Side-chain swaps in an antibody Fv modelled against UPF0102 protein AUK12_02050

The starting design is an antibody Fv whose heavy chain (HC) and light chain (LC) sit against the bacterial UPF0102 protein AUK12_02050, covering a site formed by strand, loop and helical residues. The structures are models, and every effect on binding is computed rather than measured.

Target sequence: MDSTGSFGEKEAEKYLTKIGYSILYRNFRSRFGEIDIIAKNGGQVVFVEVKTRTQEMFGTPLEAITPQKIRKIIKTAQYYILRNNISDYRFDAIEVQLGAREILINHIKNITF

Starting design: VH: EVQLVESGGGLVQPGGSLRLSCAASGFTFSSYKMHWVRQAPGKGLEWVAYINPSDGYTYYADSVKGRFTISADTSKNTAYLQMNSLRAEDTAVYYCARDLYDDWGLTGGLGYWGQGTLVTVSS VL: DIQMTQSPSSLSASVGDRVTITCRASQSVLELLAWYQQKPGKAPKLLIYSASSLLSGVPSRFSGSRSGTDFTLTISSLQPEDFATYYCQQDFDQYLTFGQGTKVEIK

Folding the sequences together gives this model.
């Protein structure tokens, strides 16, 4: 039985694959933190944060991402970049809304910190 | 004050087992990664393992993976190292250590150390 | 694994001398390098973290610097209590590694 977050990450992966991205890693972990999905779009590596919401959930994406979590994401990406000699990369966010009759994907490309 | 006190060391034969304990006080135990670092007689420092008590996530050096298990009991403010299938090269002083900063902050090295406990693996 | 190579492995110095110890990482570790002091029979003691940040309570004669993958610990004027073994350690990788140590002895 998958949790809501695990299901949302699987839906984000399906979406990324459908639009032509290659999935390199899921739940990539370093001593600094974790990145939900690492993907590749053409020659560019894309670090993806996935946020899953149901109709009952409240809050905003900004309230769910603390400065501490942002630092962990950045340090984990730097670890991957150095280990894999990556020169072309970006950060994206994907919001997955789980509705009663449908799943909605909001893909925010090239977020800045 | 932050204190870390190791116990459980001793003499053991090859193939045997020991469990080390690291009793912690003076800080919020669940907020900090805990490490084991060992030092063979006359040799340098070797990192062994760490645990993040908040989520139970662990990492191990290749030299001990599959034989050693790090764990934590937050209700007792204690980290453990279960050592199985011990070999002569595991002979060392074993230190427990804590990260300088908690998990929400910067990384900063191993800020606090216990006094160490000696493990001798010998026939 | 990331290898940390210290130089020299030992040195002899007099009180008042300027002492420099170097540590080279086999690949980039950013600034995430720590320096430790260890006296015989004692646990290691953290001196410097993040390459150059001096831990509170450590004397100001200790300093650290970074140039790429090369890191330096400097003791500006050696004191009697500074005769010890010094270790560098990268904390960038999930598999932490230490340098082999540098023993500083009295001349």
């Amino acid at each position: 039985m998958d949790s809501t977050g695990s299901f949302g990450e699987k839906e984000a992966e399906k979406y990324l694959t459908k639009i032509g991205y290659s999935i390199l890693y899921r739940n990539f972990r370093s001593r600094f933190g974790e990145i939900d999905i690492i993907a590749k779009n053409g020659g560019q590596v894309v670090f993806v944060e996935v946020k899953t919401r149901t109709q009952e959930m409240f809050g905003t994406p900004l309230e769910a991402i603390t400065p501490q979590k942002i630092r962990k994401i950045i340090k984990t990406a730097q670890y991957y970049i150095l280990r894999n000699n990556i020169s072309d990369y970006r950060f994206d966010a994907i919001e997955v809304q789980l509705g009663a009759r449908e799943i909605l994907i909001n893909h925010i490309k090239n977020i800045t910190f | 004050e932050v204190q870390l006190v190791e116990s459980g060391g001793g003499l053991v034969q090859p193939g045997g087992s020991l469990r080390l304990s690291c009793a912690a006080s003076g800080f919020t135990f669940s907020s900090y990664k805990m490490h084991w670092v060992r030092q063979a007689p006359g040799k340098g420092l070797e990192w062994v393992a760490y645990i993040n008590p908040s989520d139970g996530y662990t990492y191990y050096a290749d030299s001990v993976k599959g034989r050693f298990t790090i764990s934590a009991d937050t209700s007792k403010n204690t980290a453990y190292l279960q050592m199985n299938s011990l070999r002569a090269e595991d002979t060392a002083v074993y230190y427990c250590a804590r990260d300088l900063y908690d998990d929400w902050g910067l990384t900063g090295g191993l800020g606090y150390w216990g006094q160490g406990t000696l493990v001798t693996v010998s026939s | 694994d990331i290898q940390m190579t210290q130089s020299p492995s030992s040195l002899s110095a007099s009180v008042g001398d300027r002492v420099t110890i170097t540590c080279r990482a086999s690949q980039s570790v950013l600034e995430l390098l720590a320096w430790y002091q260890q006296k015989p029979g004692k646990a290691p003691k953290l001196l410097i973290y993040s390459a150059s940040s001096l831990l509170s309570g450590v004397p100001s004669r200790f300093s650290g610097s970074r140039s790429g993958t090369d890191f330096t610990l400097t003791i500006s004027s050696l004191q009697p209590e500074d005769f010890a073994t010094y270790y560098c350690q990268q904390d960038f990788d999930q598999y932490l590694t230490f340098g082999q140590g540098t023993k500083v002895e009295i001349k």

Numbering is sequential along each chain, and binder residues carry HC or LC. HC D55 and HC Y57 meet target R29, while HC D99 and LC D91 hold target R31. HC D103 pairs with target K72, LC E31 with target K75, and LC D93 with target R83. HC W104 rests on target Q68, and LC L30, L32 and F92 together cover a hydrophobic patch of target F32, Y79 and L82. Each variant is built on the best design so far, called the reference, and compared with it.

The first variant combines LC L30I, L32T and D93S. The two leucines touch target L82 and F32, respectively, and the aspartate bonds to target Y79 and R83. This variant is a poorer predicted binder and is dropped. It cannot be placed reliably on the target, and the loss cannot be assigned to any one swap.

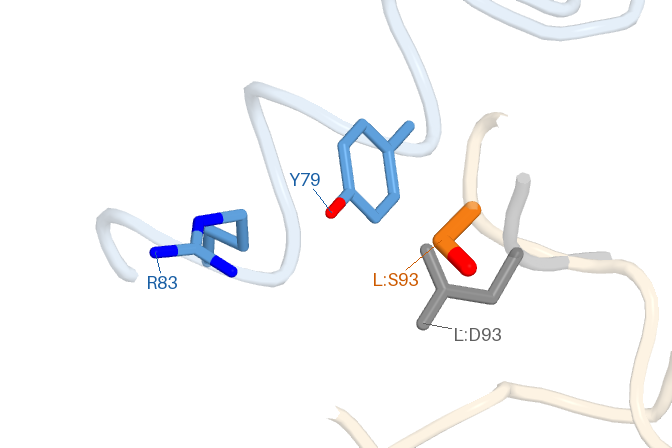
LC D93S beside target Y79 and R83, with the old side chain in gray, the new one in orange and target residues in blue. Dashes in these pictures mark polar contacts in a single prediction; a bond that most other predictions lack is treated as absent in the text.

HC D55Y replaces the aspartate that forms a salt bridge with target R29. It scores below the reference and is set aside. Its binding geometry is uncertain, but a neutral tyrosine cannot keep the charge pair, which may account for the drop.

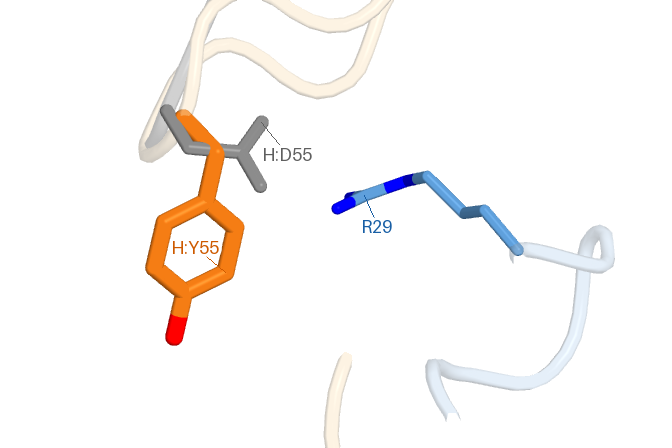
HC D55Y near target R29, with the variant laid onto the earlier design's pose.

HC Y50M, HC D55L and LC L30P come together, altering a glancing contact with target R31, the bridge to target R29 and the packing on target L82. The result is a poorer predicted binder, so the starting design remains the reference. No dependable pose emerges. Losing the acid again is one possible cause, and proline may also distort its loop, but the effects are not separated.

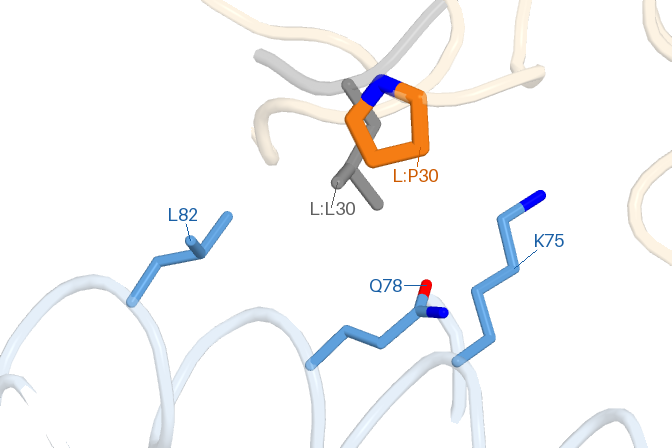
LC L30P with target K75, Q78 and L82.

HC W104E exchanges the tryptophan lying against target Q68 for glutamate. The variant scores above the starting design and becomes the reference. The glutamate only grazes target Q68, R71 and K72, while LC L96 gains packing on target R31. An acid probably suits this basic neighborhood better than a bulky ring does, even without a defined salt bridge.

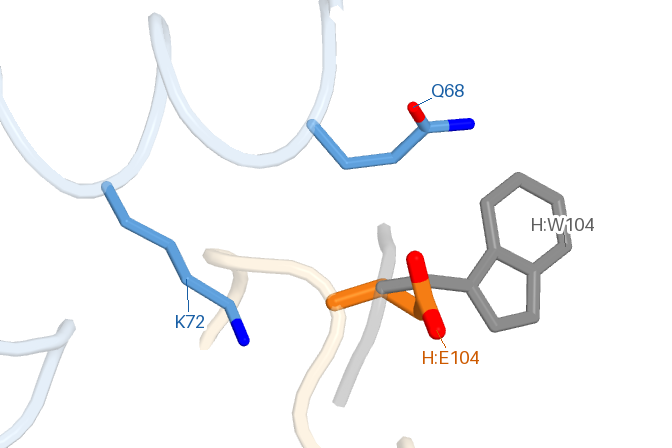
HC W104E with target Q68 and K72.

HC G111E adds an acid where glycine has no lasting contact with the target. Predicted binding is essentially unchanged, and the swap is not kept. The glutamate finds no steady partner either. Elsewhere, HC L106 gains packing on target F32, R71 and K72 while HC K33, D103 and T107 lose contacts, shifts that may cancel out.

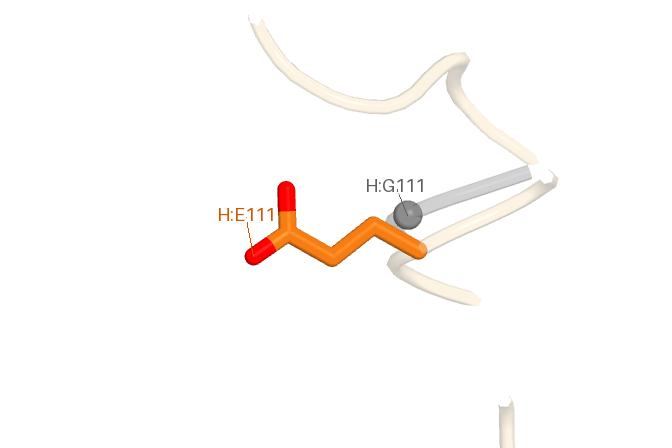
HC G111E, with no target residue near enough to draw.

LC L32Y puts tyrosine in place of the leucine touching target F32. This is a better predicted binder and is carried forward. The tyrosine lies against both target F32 and K75, and HC G105 gains a backbone hydrogen bond to that lysine, although LC E31 loses its salt bridge there. The likely benefit is a side chain that reaches the aromatic ring and the lysine at once.

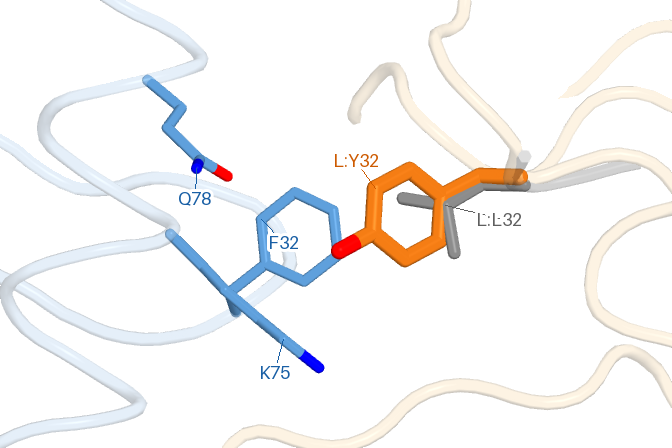
LC L32Y among target F32, K75 and Q78.

LC F92I changes a phenylalanine nestled against target F32, Y79 and L82. It scores below the reference and is discarded. Isoleucine retains target F32 and Y79 and adds a backbone-to-backbone hydrogen bond with target R31, but no longer reaches target L82. The bridge from HC D55 to target R29 also disappears. The smaller side chain seems unable to span the patch.

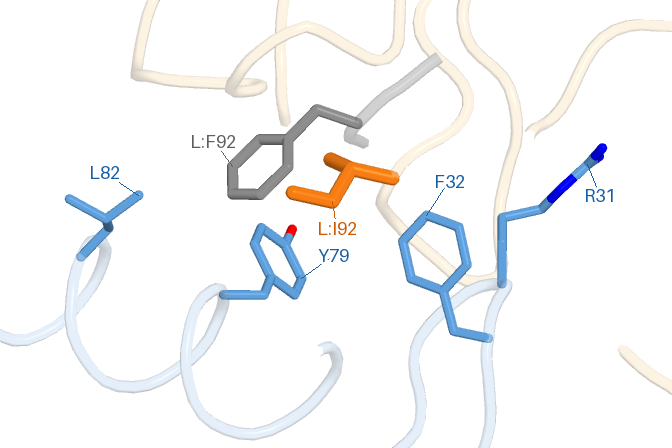
LC F92I with target R31, F32, Y79 and L82.

LC Y32D replaces the tyrosine that contacts target F32 and K75. The two designs score about level, and tyrosine stays. Aspartate still touches target F32 and forms a salt bridge with target K75, while the bridge from LC D91 to target R31 is among the contacts lost. Engaging the lysine appears useful here, whether through packing or charge.

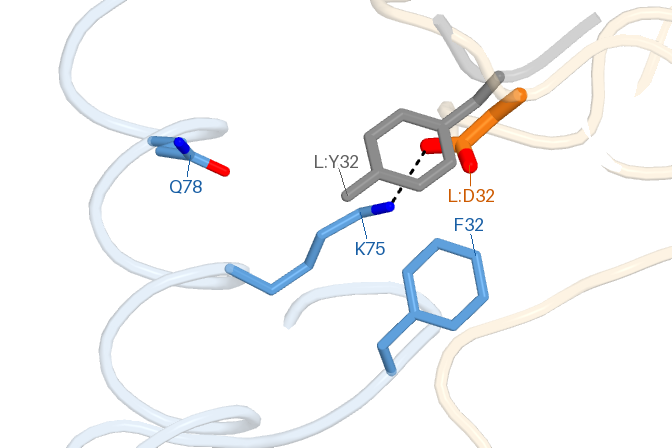
LC Y32D with target F32, K75 and Q78.

LC Q94D alters a glutamine that rests on target S30 and hydrogen-bonds to the backbone of target R31. The variant is a far poorer predicted binder and is rejected. Its contacts cannot be modelled with confidence. Aspartate is shorter and lacks glutamine's hydrogen-bond donor, so it may be a poor partner for the target backbone despite the nearby arginines.

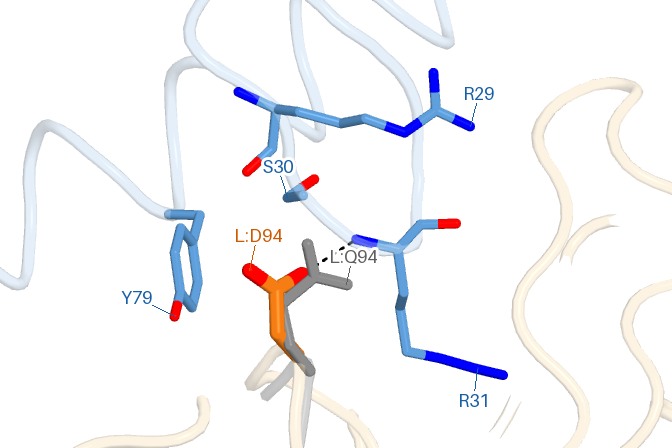
LC Q94D beside target R29, S30, R31 and Y79.

LC D93N turns the acid that hydrogen-bonds to target Y79 and pairs with target R83 into an amide. It scores far below the reference, which is retained. The model gives no reliable placement, but because the two side chains are nearly the same size, lost charge is a plausible cause.

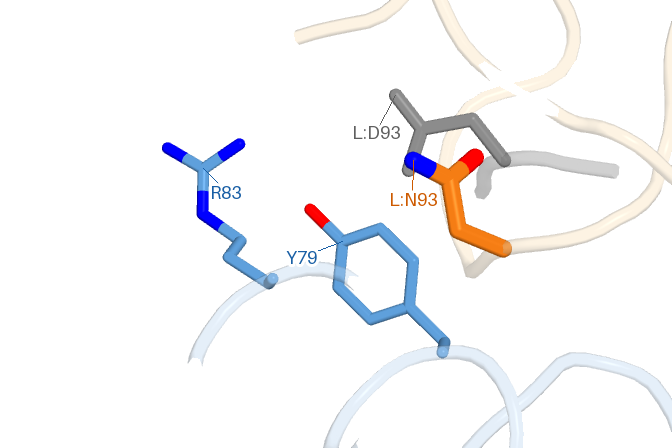
LC D93N with target Y79 and R83.

Another variant joins HC L100H, HC G111E and LC Q94H. Neither HC residue touches the target consistently, whereas the glutamine contacts target S30 and the backbone of target R31. The combination scores above the reference, and all three swaps are kept. LC H94 hydrogen-bonds to the backbone of target R29 and lies against target R29, S30 and Y79. The new HC residues still lack steady contacts, though packing on target R31, R71 and K72 is gained elsewhere. The LC histidine offers the most visible explanation, but no variant isolates it.

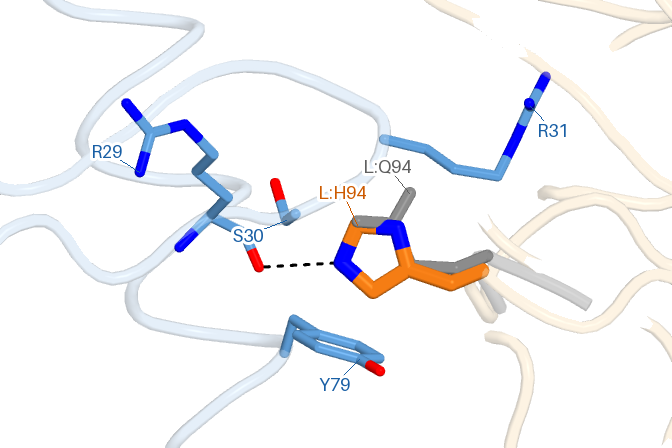
LC Q94H beside target R29, S30, R31 and Y79.

On this reference, LC F92I again replaces the ring that spans target F32, Y79 and L82. A far poorer predicted binder results, and phenylalanine stays. Isoleucine now touches only target Y79, and the HC D55 salt bridge is again lost, suggesting that the ring helps to seat the wider interface.

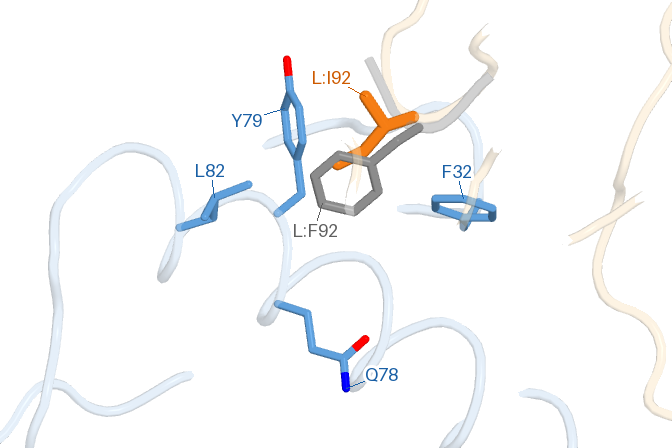
LC F92I with target F32, Q78, Y79 and L82.

HC G105Q adds a side chain where glycine just brushes target Q68 and K72. The variant is a better predicted binder and becomes the reference. Glutamine makes only marginal contact with target F32, which does not explain the gain. However, HC Y101 acquires a hydrogen bond to target Q68, and HC D103 takes over from HC E104 in making a backbone hydrogen bond with target R71. The benefit may come from rearranging this loop.

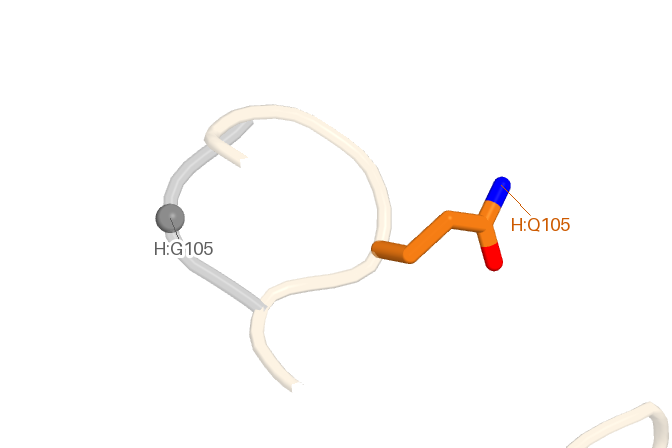
HC G105Q, with the old binder laid onto the new pose and no target residue near enough to draw.

LC F92I is next made in this background, where the phenylalanine still contacts target F32, Y79 and L82. It scores far below the reference and is not adopted. No trustworthy pose is available, but the result fits the inference that this patch needs the ring's broad surface.

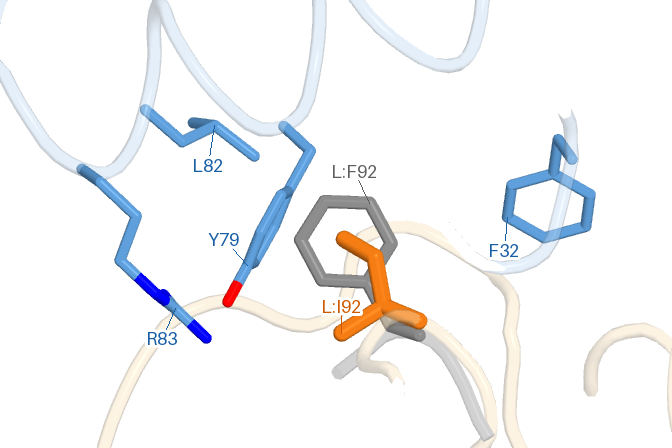
LC F92I with target F32, Y79, L82 and R83.

HC K33Q replaces a lysine that hydrogen-bonds to the backbone of target R31. Predicted binding stays about the same, so lysine remains. Glutamine keeps that bond and adds another to the arginine, as does HC H35. The loss of the hydrogen bonds from HC Y101 to target Q68 and from HC D103 to target R71 may offset these gains.

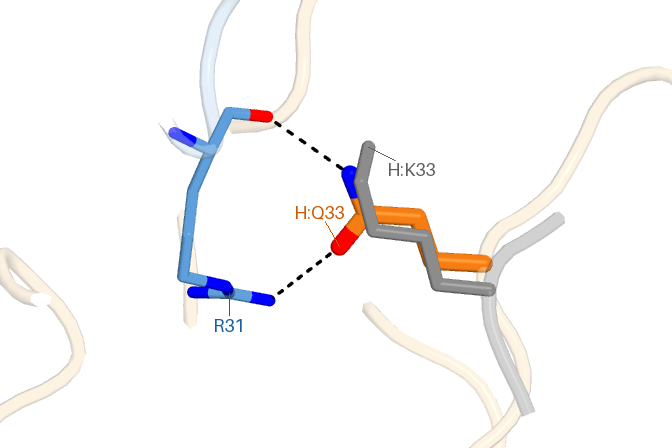
HC K33Q beside target R31.

LC D93Q changes an aspartate that, in the current reference, hydrogen-bonds to target Y79 without a salt bridge to target R83. The variant scores far below the reference and is dropped. Glutamine preserves the hydrogen bond, so the local contacts do not explain the fall, although HC contacts with target R31, Q68 and R71 are lost. Every variant that neutralizes this position fares worse, suggesting that its charge matters even without a direct bridge.

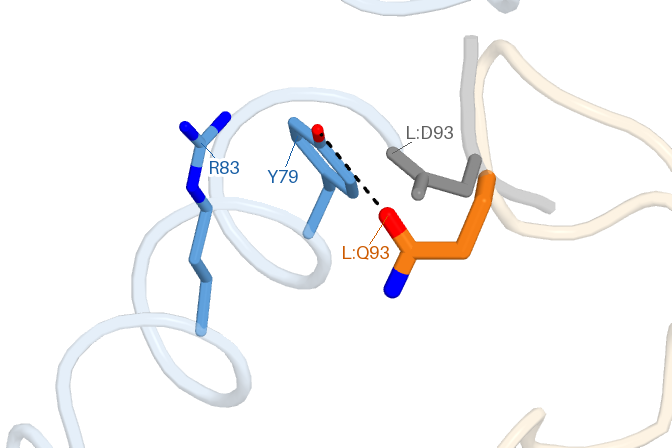
LC D93Q with target Y79 and R83.

The best design overall carries HC L100H, W104E, G105Q and G111E with LC L32Y and Q94H. It is a far better predicted binder than the start, and its interface is modelled with confidence.

Final design: VH: EVQLVESGGGLVQPGGSLRLSCAASGFTFSSYKMHWVRQAPGKGLEWVAYINPSDGYTYYADSVKGRFTISADTSKNTAYLQMNSLRAEDTAVYYCARDHYDDEQLTGGLEYWGQGTLVTVSS VL: DIQMTQSPSSLSASVGDRVTITCRASQSVLEYLAWYQQKPGKAPKLLIYSASSLLSGVPSRFSGSRSGTDFTLTISSLQPEDFATYYCQQDFDHYLTFGQGTKVEIK

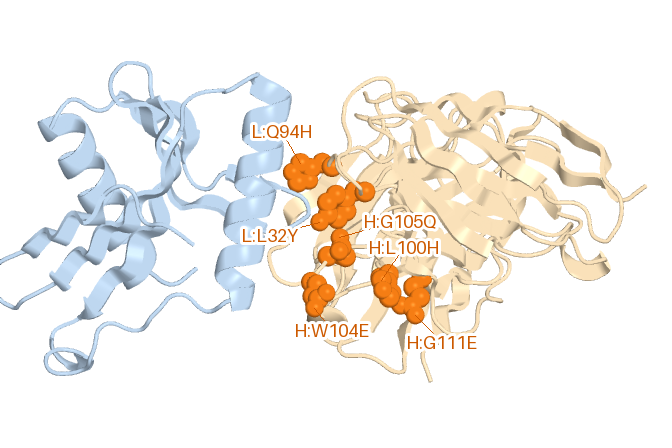
The final complex, with the target in pale blue, the binder in pale orange and side chains that differ from the start as orange spheres.

The predictions favor a binder that meets this target's basic residues with acids and its hydrophobic patch with rings. HC D55 pairs with target R29, HC D99 and LC D91 with target R31, and LC E31 with target K75, though only the first of these acids is tested by swaps. Phenylalanine is preferred at LC 92, across target F32, Y79 and L82, with aspartate beside it at LC 93. LC 32 accepts tyrosine or aspartate, both of which reach target F32 and K75, and LC 94 appears to suit a side chain that can hydrogen-bond to the target backbone. Glutamate at HC 104 and glutamine at HC 105 are favored despite little direct contact, next to HC L106, which lies across target F32, R71, K72 and K75. The predictions argue against removing the acid at HC 55 or LC 93, shrinking LC 92 to isoleucine, or placing aspartate at LC 94: even on this basic surface, the value of an acid depends on where it sits.